The target was a bacterial Fe-S oxidoreductase.

Target sequence: MNSGRKFYQDGLRFQCQGDGKCCVTRGRYGYVYLSFNDRRRLAAHFGISTVQFTERYAVKEDGLYLLRYEDKDCPFLAQGRCAVYEARPWQCRTWPFWPENMNKRVWEHEVLAYCPGAGKGRLYTAEEIEDILKKKKDVGS

Starting minibinder sequence: MPPHVRRAFRHLARFANRNSGYDTSKTMDAMVLHRMFVQQANRNPELDLSRLDDLREFMRRFGRDFGGFTPEQVEQFMREFRRQ

This is the structural model for those sequences.
């Protein structure tokens, strides 16, 4: 039985449009998850220690480090764009290729409806998508 | 999340660990589940997850997405949650 195994078998198109939509909370709760490597990378971007970054920019809740928000907007949203784009957390860096989005219904009804860059740009092959999904170990701390 | 909503999520994490392919002792699995839970809570503001009836409806609507939960498993989830 081999029907319907991966809806992305022929690849999916994506190109970030620089629109900042992922930097604005869409509901009651907005969370960006920050692995240890994320916190280290962002700390280096700001020229501070990882401890200093974590104390200023993160909160710990239910075993997860979450980016601290003062408002509905990500603290790094500036003039409609991500001010730390080159140092983006793994979550933002891998959008839209998240495990929970790798379902045909979710892709078509939630991802394409929300993200202007989904369905556009270069083709990410099934192999490339699976490689992105497998690099989830960066989330672990 | 407010404490009562976090309590519902923590129960979901334990339930998914026993009744689906999740291993919620792993940060990635916990993160994915947390992100899915938050996403559906945001998209369904009419459901007050501190209320048992609304939590049951939330699980009825989205339990298949969280861990392939059957209607019977949703009722088991609710029975266990009430005992806490």
């Amino acid at each position: 039985m081999n029907s319907g195994r991966k809806f992305y078998q022929d690849g999916l198109r994506f190109q970030c449009q620089g629109d900042g939509k992922c930097c604005v909370t869409r509901g009651r709760y907005g969370y960006v998850y920050l692995s240890f490597n994320d916190r280290r990378r962002l700390a280096a971007h700001f020229g501070i220690s990882t401890v200093q970054f974590t104390e200023r920019y993160a909160v710990k809740e239910d075993g997860l480090y979450l980016l601290r928000y003062e408002d509905k907007d990500c603290p790094f949203l500036a003039q409609g764009r991500c001010a730390v784009y080159e140092a983006r957390p793994w979550q933002c860096r891998t959008w839209p290729f998240w495990p929970e989005n790798m379902n045909k219904r979710v892709w078509e009804h939630e991802v394409l409806a929300y993200c202007p860059g989904a369905g556009k740009g270069r083709l990410y092959t099934a192999e490339e998508i699976e490689d992105i999904l497998k690099k989830k170990k960066d989330v672990g701390s | 999340m407010p404490p009562h909503v976090r309590r519902a999520f923590r129960h979901l994490a334990r339930f998914a660990n026993r009744n689906s392919g999740y291993d919620t002792s792993k940060t990635m699995d916990a993160m994915v589940l947390h992100r899915m839970f938050v996403q559906q809570a945001n998209r369904n503001p009419e459901l007050d997850l501190s209320r048992l009836d609304d939590l049951r409806e939330f699980m009825r609507r989205f339990g298949r997405d969280f861990g392939g939960f059957t209607p019977e498993q949703v009722e088991q989830f609710m029975r266990e949650f009430r005992r806490q």

All structures described here were predicted, and every shift in binding was computed from those structures rather than measured.

## Mutant 1: M28Y

The M28Y change, in helix 2 of the binder, increased predicted affinity. Met28 had rested against target Trp90, Lys136 and Val139, whereas the tyrosine kept only Lys136. Further along the helix, binder Asn42 gained packing and a hydrogen bond to the backbone of target Arg26, and binder Arg43 formed a salt bridge with target Glu110, although binder Ala41 lost its backbone hydrogen bond to target Arg28. The benefit may therefore have come from how the helix was seated. This mutant became the parent sequence.

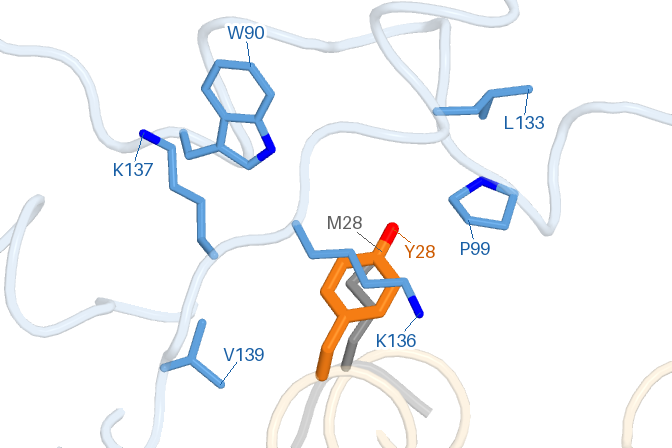
The M28Y site with target residues including Trp90, Lys136 and Val139, showing the old side chain in gray, the new one in orange and the target in blue. The close-ups each come from a single predicted structure, whose polar contacts are dashed; a bond that most other predictions lack is treated as absent in the text.

## Mutant 2: V38W

With V38W, also in helix 2, the binder was predicted to bind far more weakly. Both valine and tryptophan lay against target Tyr29 and Tyr31. However, binder Met1 moved from target Tyr29 to Glu61, and binder Asn42 lost its hold on target Arg26, suggesting that the bulky indole crowded a site suited to a small side chain. Val38 was retained.

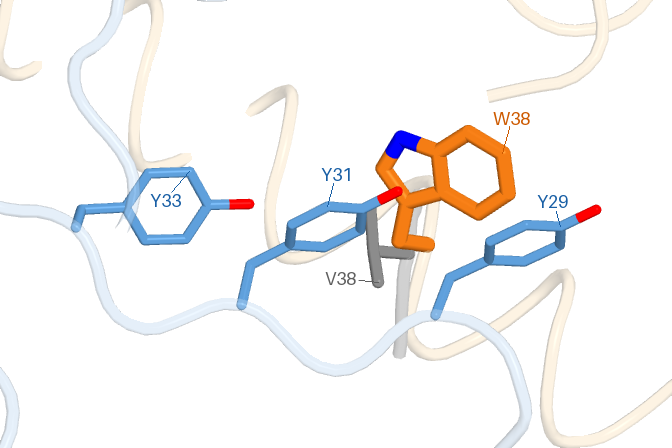
V38W beside target Tyr29, Tyr31 and Tyr33.

## Mutant 3: M1W

Predicted affinity fell sharply with M1W, in the binder's N-terminal loop. Tryptophan preserved the methionine's contact with target Tyr29 and added a hydrogen bond to Tyr31, while binder Arg35 and Phe66 gained packing against target Glu100. Against this, binder Pro2 left target Tyr29 and binder Asn42 left target Arg26. The rigid ring may have been accommodated at the expense of the surrounding fit.

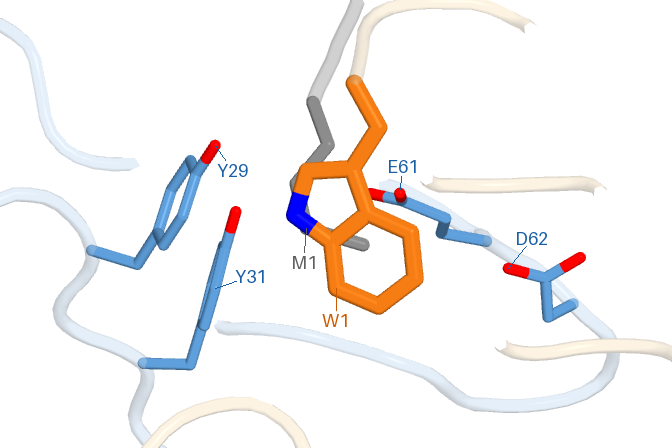
M1W among target Tyr29, Tyr31, Glu61 and Asp62.

## Mutant 4: D65K

The D65K mutant, a charge reversal in binder helix 3, was predicted to bind worse. Neither aspartate nor lysine made lasting contact with the target. Binder Asn42 again lost its interactions with target Arg26, but the contacts did not reveal how a change outside the interface had this effect.

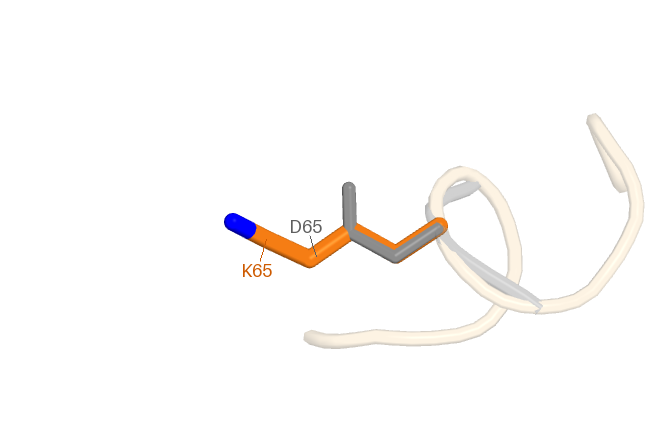
D65K with the old binder overlaid on the new pose and no target residue near enough to draw.

## Mutant 5: N42D

Introducing N42D late in binder helix 2 decreased predicted affinity. Asn42 had hydrogen-bonded to the backbone of target Arg26, Arg28 and Tyr29, while aspartate merely touched Gly27. An amide can donate hydrogen bonds to backbone carbonyls and a carboxylate cannot, which probably accounted for the loss. Binder Met31 gained contact with target Trp90, but binder Arg35 gave up its backbone hydrogen bond to target Tyr33.

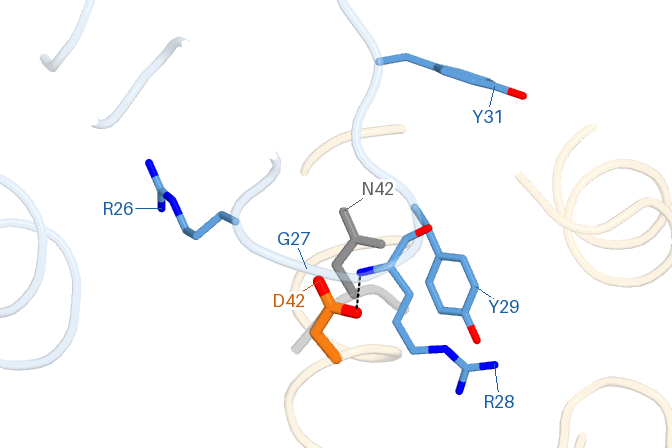
N42D with target Arg26, Gly27, Arg28, Tyr29 and Tyr31.

## Mutant 6: R35L

The R35L change, midway along binder helix 2, produced a large fall in predicted affinity. Leucine kept the backbone hydrogen bond to target Tyr33 and still nestled against Tyr33 and Trp98. It could not reproduce the arginine's hydrogen bond to target Gln91 or its salt bridge with Glu100, so the charged tip appeared to matter greatly. Binder Asn42 also released target Arg26, and a new hydrogen bond from binder Arg43 to target Asn101 did not compensate.

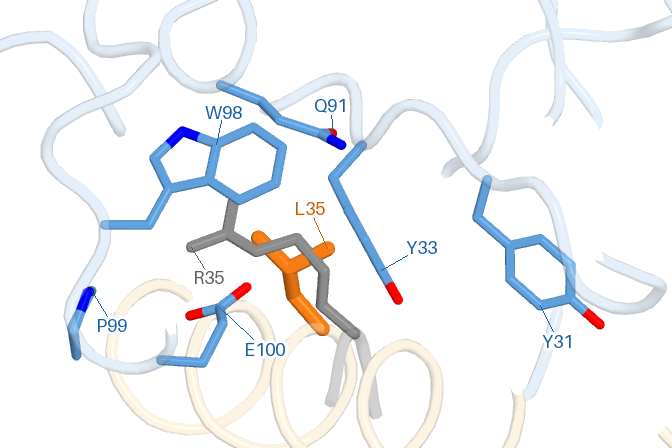
R35L with target residues including Tyr33, Gln91, Trp98 and Glu100.

## Mutant 7: M36Y

The binder carrying M36Y in helix 2 was predicted to bind more weakly. Tyrosine leaned on target Glu100, as methionine had. Binder Arg35 gained packing against the same glutamate, and binder Asn42 lost its packing against target Arg26. These modest differences offered no clear explanation.

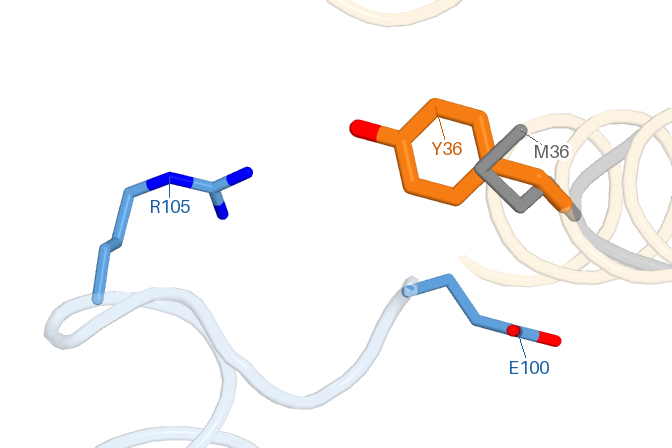
M36Y near target Glu100 and Arg105.

## Mutant 8: T27Y

Predicted affinity was essentially unchanged by T27Y, early in binder helix 2. Threonine had contacted only target Gly140, whereas tyrosine hydrogen-bonded to the backbone of target Leu34 and Tyr65 and lay against Ser35, Leu64, Val139 and Ser141. Meanwhile, binder Asn42 lost packing against target Arg26 and Tyr29, so gains at one end of the helix may have been cancelled at the other. The change was not carried forward.

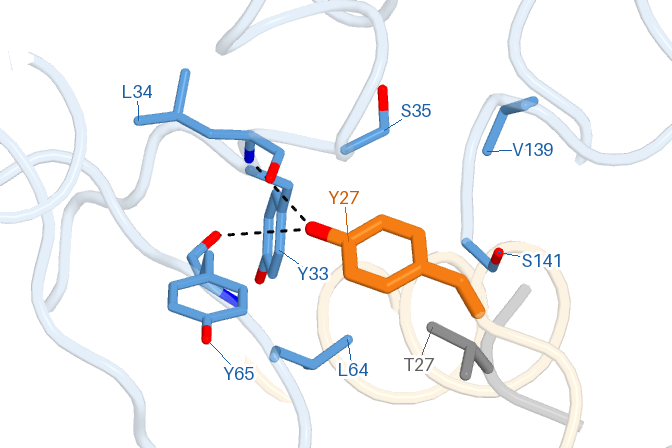
T27Y with target residues including Leu34, Ser35, Leu64, Tyr65 and Val139.

## Mutant 9: M36K

Predicted affinity decreased with M36K in binder helix 2. Like methionine, lysine sat against target Glu100, but it formed no salt bridge despite the complementary charge. Binder Tyr28 gained a hydrogen bond to the backbone of target Leu133 and no contact was lost, leaving the decrease unexplained. Methionine, which had outperformed both an aromatic and a cationic replacement, stayed in the parent sequence.

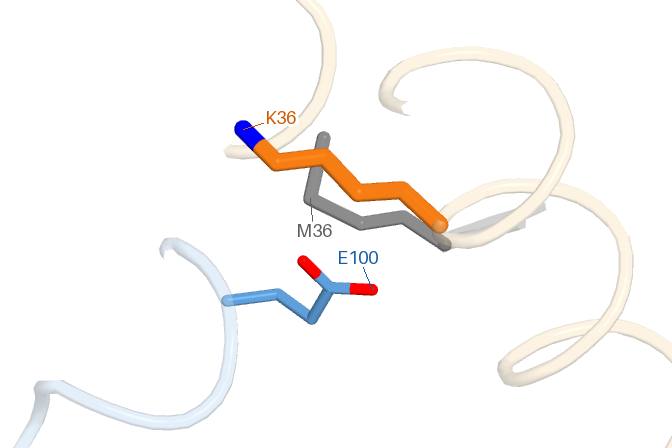
M36K next to target Glu100.

## Mutant 10: R43H

The R43H mutant, altered at the end of binder helix 2, was predicted to bind worse. Arginine had formed a salt bridge with target Glu110 while lying near the like-charged target Arg26. Histidine removed that unfavorable pairing but offered Glu110 only a hydrogen bond, suggesting that the salt bridge had been worth the repulsion. Distant losses may have contributed, including the salt bridge between binder Arg6 and target Asp62.

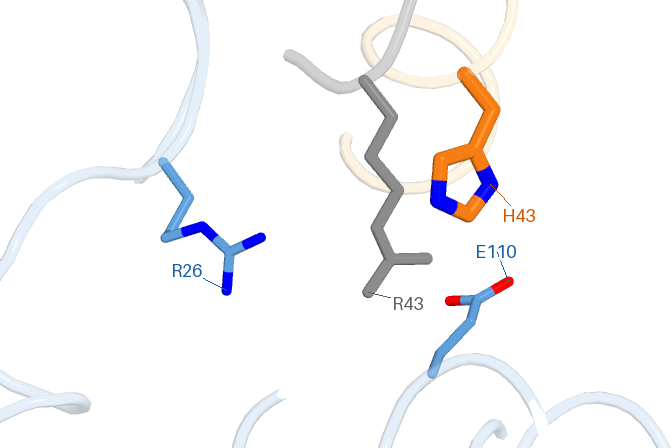
R43H with target Arg26 and Glu110.

## Mutant 11: V5L

With V5L in helix 1, the binder was predicted to bind about as well as the parent sequence. Valine had only grazed target Tyr29, and the longer leucine reached it fully. Binder Met1 lost contact with that same ring, however, and binder Arg6 lost its salt bridge to target Glu61, so the change seemed to trade one interaction for another. Val5 was kept.

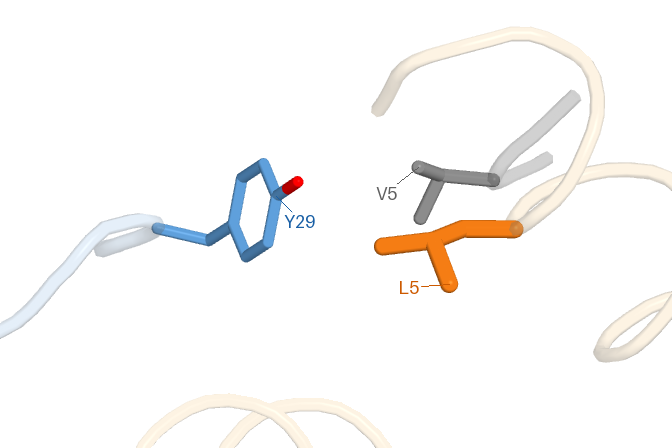
V5L beside target Tyr29.

## Mutant 12: A30L

Predicted affinity rose with A30L in binder helix 2. Alanine had scarcely reached target Leu64, whereas leucine settled against both Gly63 and Leu64, with no contacts gained or lost elsewhere. The larger aliphatic group probably filled vacant space over a hydrophobic patch without displacing its neighbors. This mutant, carrying M28Y and A30L, became the parent sequence.

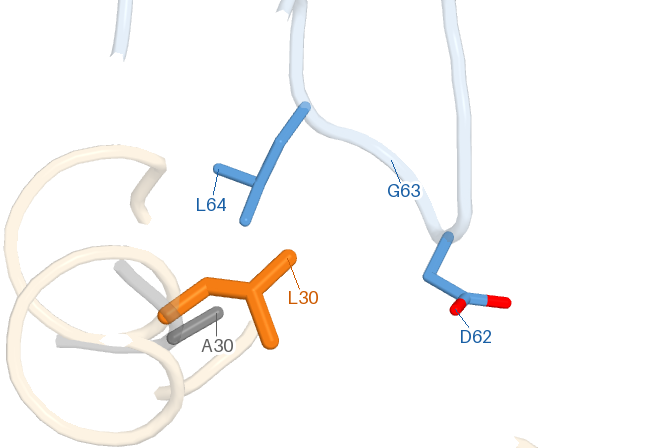
A30L with target Asp62, Gly63 and Leu64.

## Mutant 13: R6E

Reversing a charge in helix 1 with R6E gave a binder predicted to bind more weakly. Arg6 had formed salt bridges with target Glu61 and Asp62, and glutamate instead placed a negative charge beside both. As the other contacts held, the switch from attraction to repulsion was the likely cause.

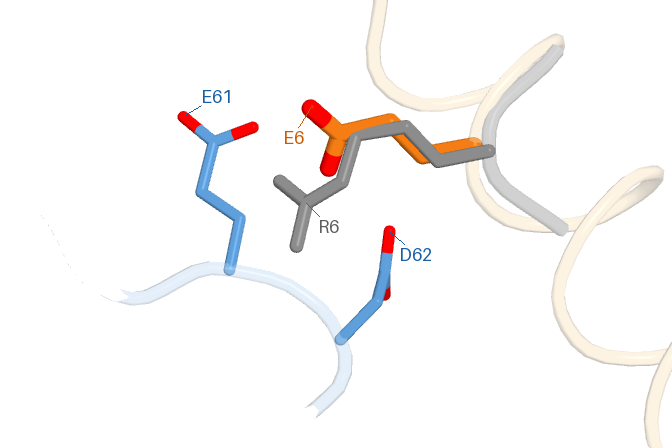
R6E near target Glu61 and Asp62.

## Mutant 14: H34I

The H34I change in binder helix 2 greatly decreased predicted affinity. Histidine had contacted target Tyr31, Tyr33 and Leu64 and hydrogen-bonded to Tyr33. Isoleucine remained against Tyr33 and Leu64 but lost the hydrogen bond and the Tyr31 contact, and binder Met1 came away from target Tyr29 and Tyr31. The flat, polar imidazole may thus have both engaged the tyrosines and helped seat the binder's N-terminus.

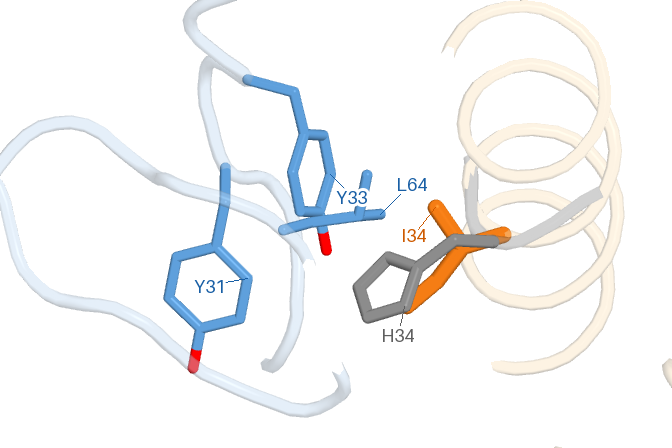
H34I among target Tyr31, Tyr33 and Leu64.

## Mutant 15: N42D with Leu30 present

When N42D was made in the parent sequence containing Leu30, predicted affinity again fell. This time the aspartate formed a salt bridge with target Arg28 and kept a hydrogen bond to its backbone, but the asparagine's bonds to the backbone of target Arg26 and Tyr29 were lost. Binder Leu30 also slipped off target Gly63. In both backgrounds, this target loop appeared to prefer the amide, even when a charge pair was available.

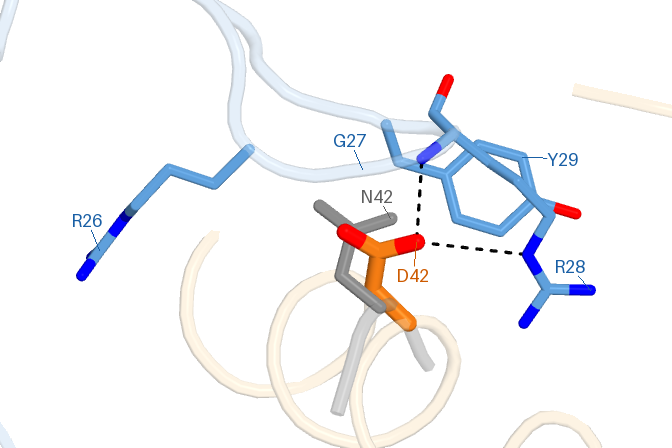
N42D beside target Arg26, Gly27, Arg28 and Tyr29.

## Mutant 16: M1Y

The M1Y mutant was predicted to bind far worse. At the binder's N-terminus, tyrosine still lay against target Tyr29 and Tyr31, but the methionine's backbone hydrogen bond to Tyr31 gave way to a hydrogen bond with target Asp62. Hydrogen bonds from binder Arg35 to target Gln91 and from binder Asn42 to target Arg26 disappeared, and binder Arg64 approached the like-charged target Arg105. As with tryptophan, a ring here seemed to disturb the wider interface.

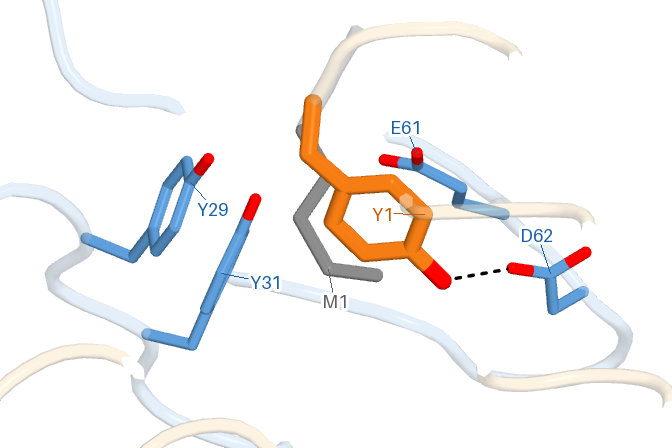
M1Y with target Tyr29, Tyr31, Glu61 and Asp62.

## Mutant 17: M1L

Predicted affinity fell steeply with M1L at the same terminal position. Leucine preserved the methionine's contacts with target Tyr29 and Tyr31 and added a backbone hydrogen bond to target Glu61. Binder Arg6 lost its salbridge partner in that glutamate, and binder Asn42 lost packing against target Arg26, though these losses hardly explained so large an effect. Since leucine fared poorly too, aromatic bulk could not be the whole problem, and the site may require methionine's flexible, unbranched chain.

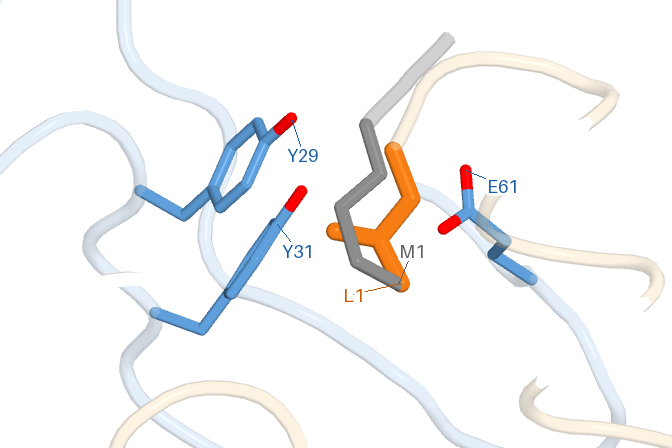
M1L with target Tyr29, Tyr31 and Glu61.

## The resulting design and the target's preferences

The best design combined M28Y and A30L and was predicted to bind far more tightly than the starting minibinder, with a confidently modelled interface.

Final sequence: MPPHVRRAFRHLARFANRNSGYDTSKTYDLMVLHRMFVQQANRNPELDLSRLDDLREFMRRFGRDFGGFTPEQVEQFMREFRRQ

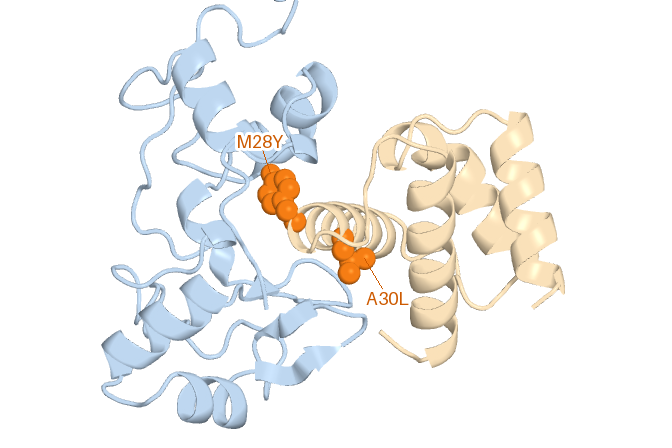
The final complex, with the target in pale blue, the binder in pale orange and the side chains changed by M28Y and A30L as orange spheres.

The predictions favored a binder whose helix 2 and N-terminus fitted closely around target Tyr29, Tyr31 and Tyr33. The most sensitive binder positions called for a flexible methionine at 1, a hydrogen-bonding histidine at 34, a compact valine at 38 and an arginine at 35 able to reach target Gln91 and Glu100. Around this core, they favored an amide at binder position 42 for the backbone of the target's Arg26 to Tyr29 loop, an arginine at 6 for target Glu61 and Asp62, and another at 43 for target Glu110. Leucine suited binder position 30 beside target Leu64, and methionine suited 36. Tyrosine was preferred at 28, where it finally rested against target Pro99, although its benefit may have been indirect.

The predictions disfavored rings or branching at binder position 1, a bulky ring at 38, purely aliphatic replacements at 34 and 35, and negative charge at 6 or 42. Added contacts alone did not ensure higher predicted affinity, particularly when they came at the cost of existing ones.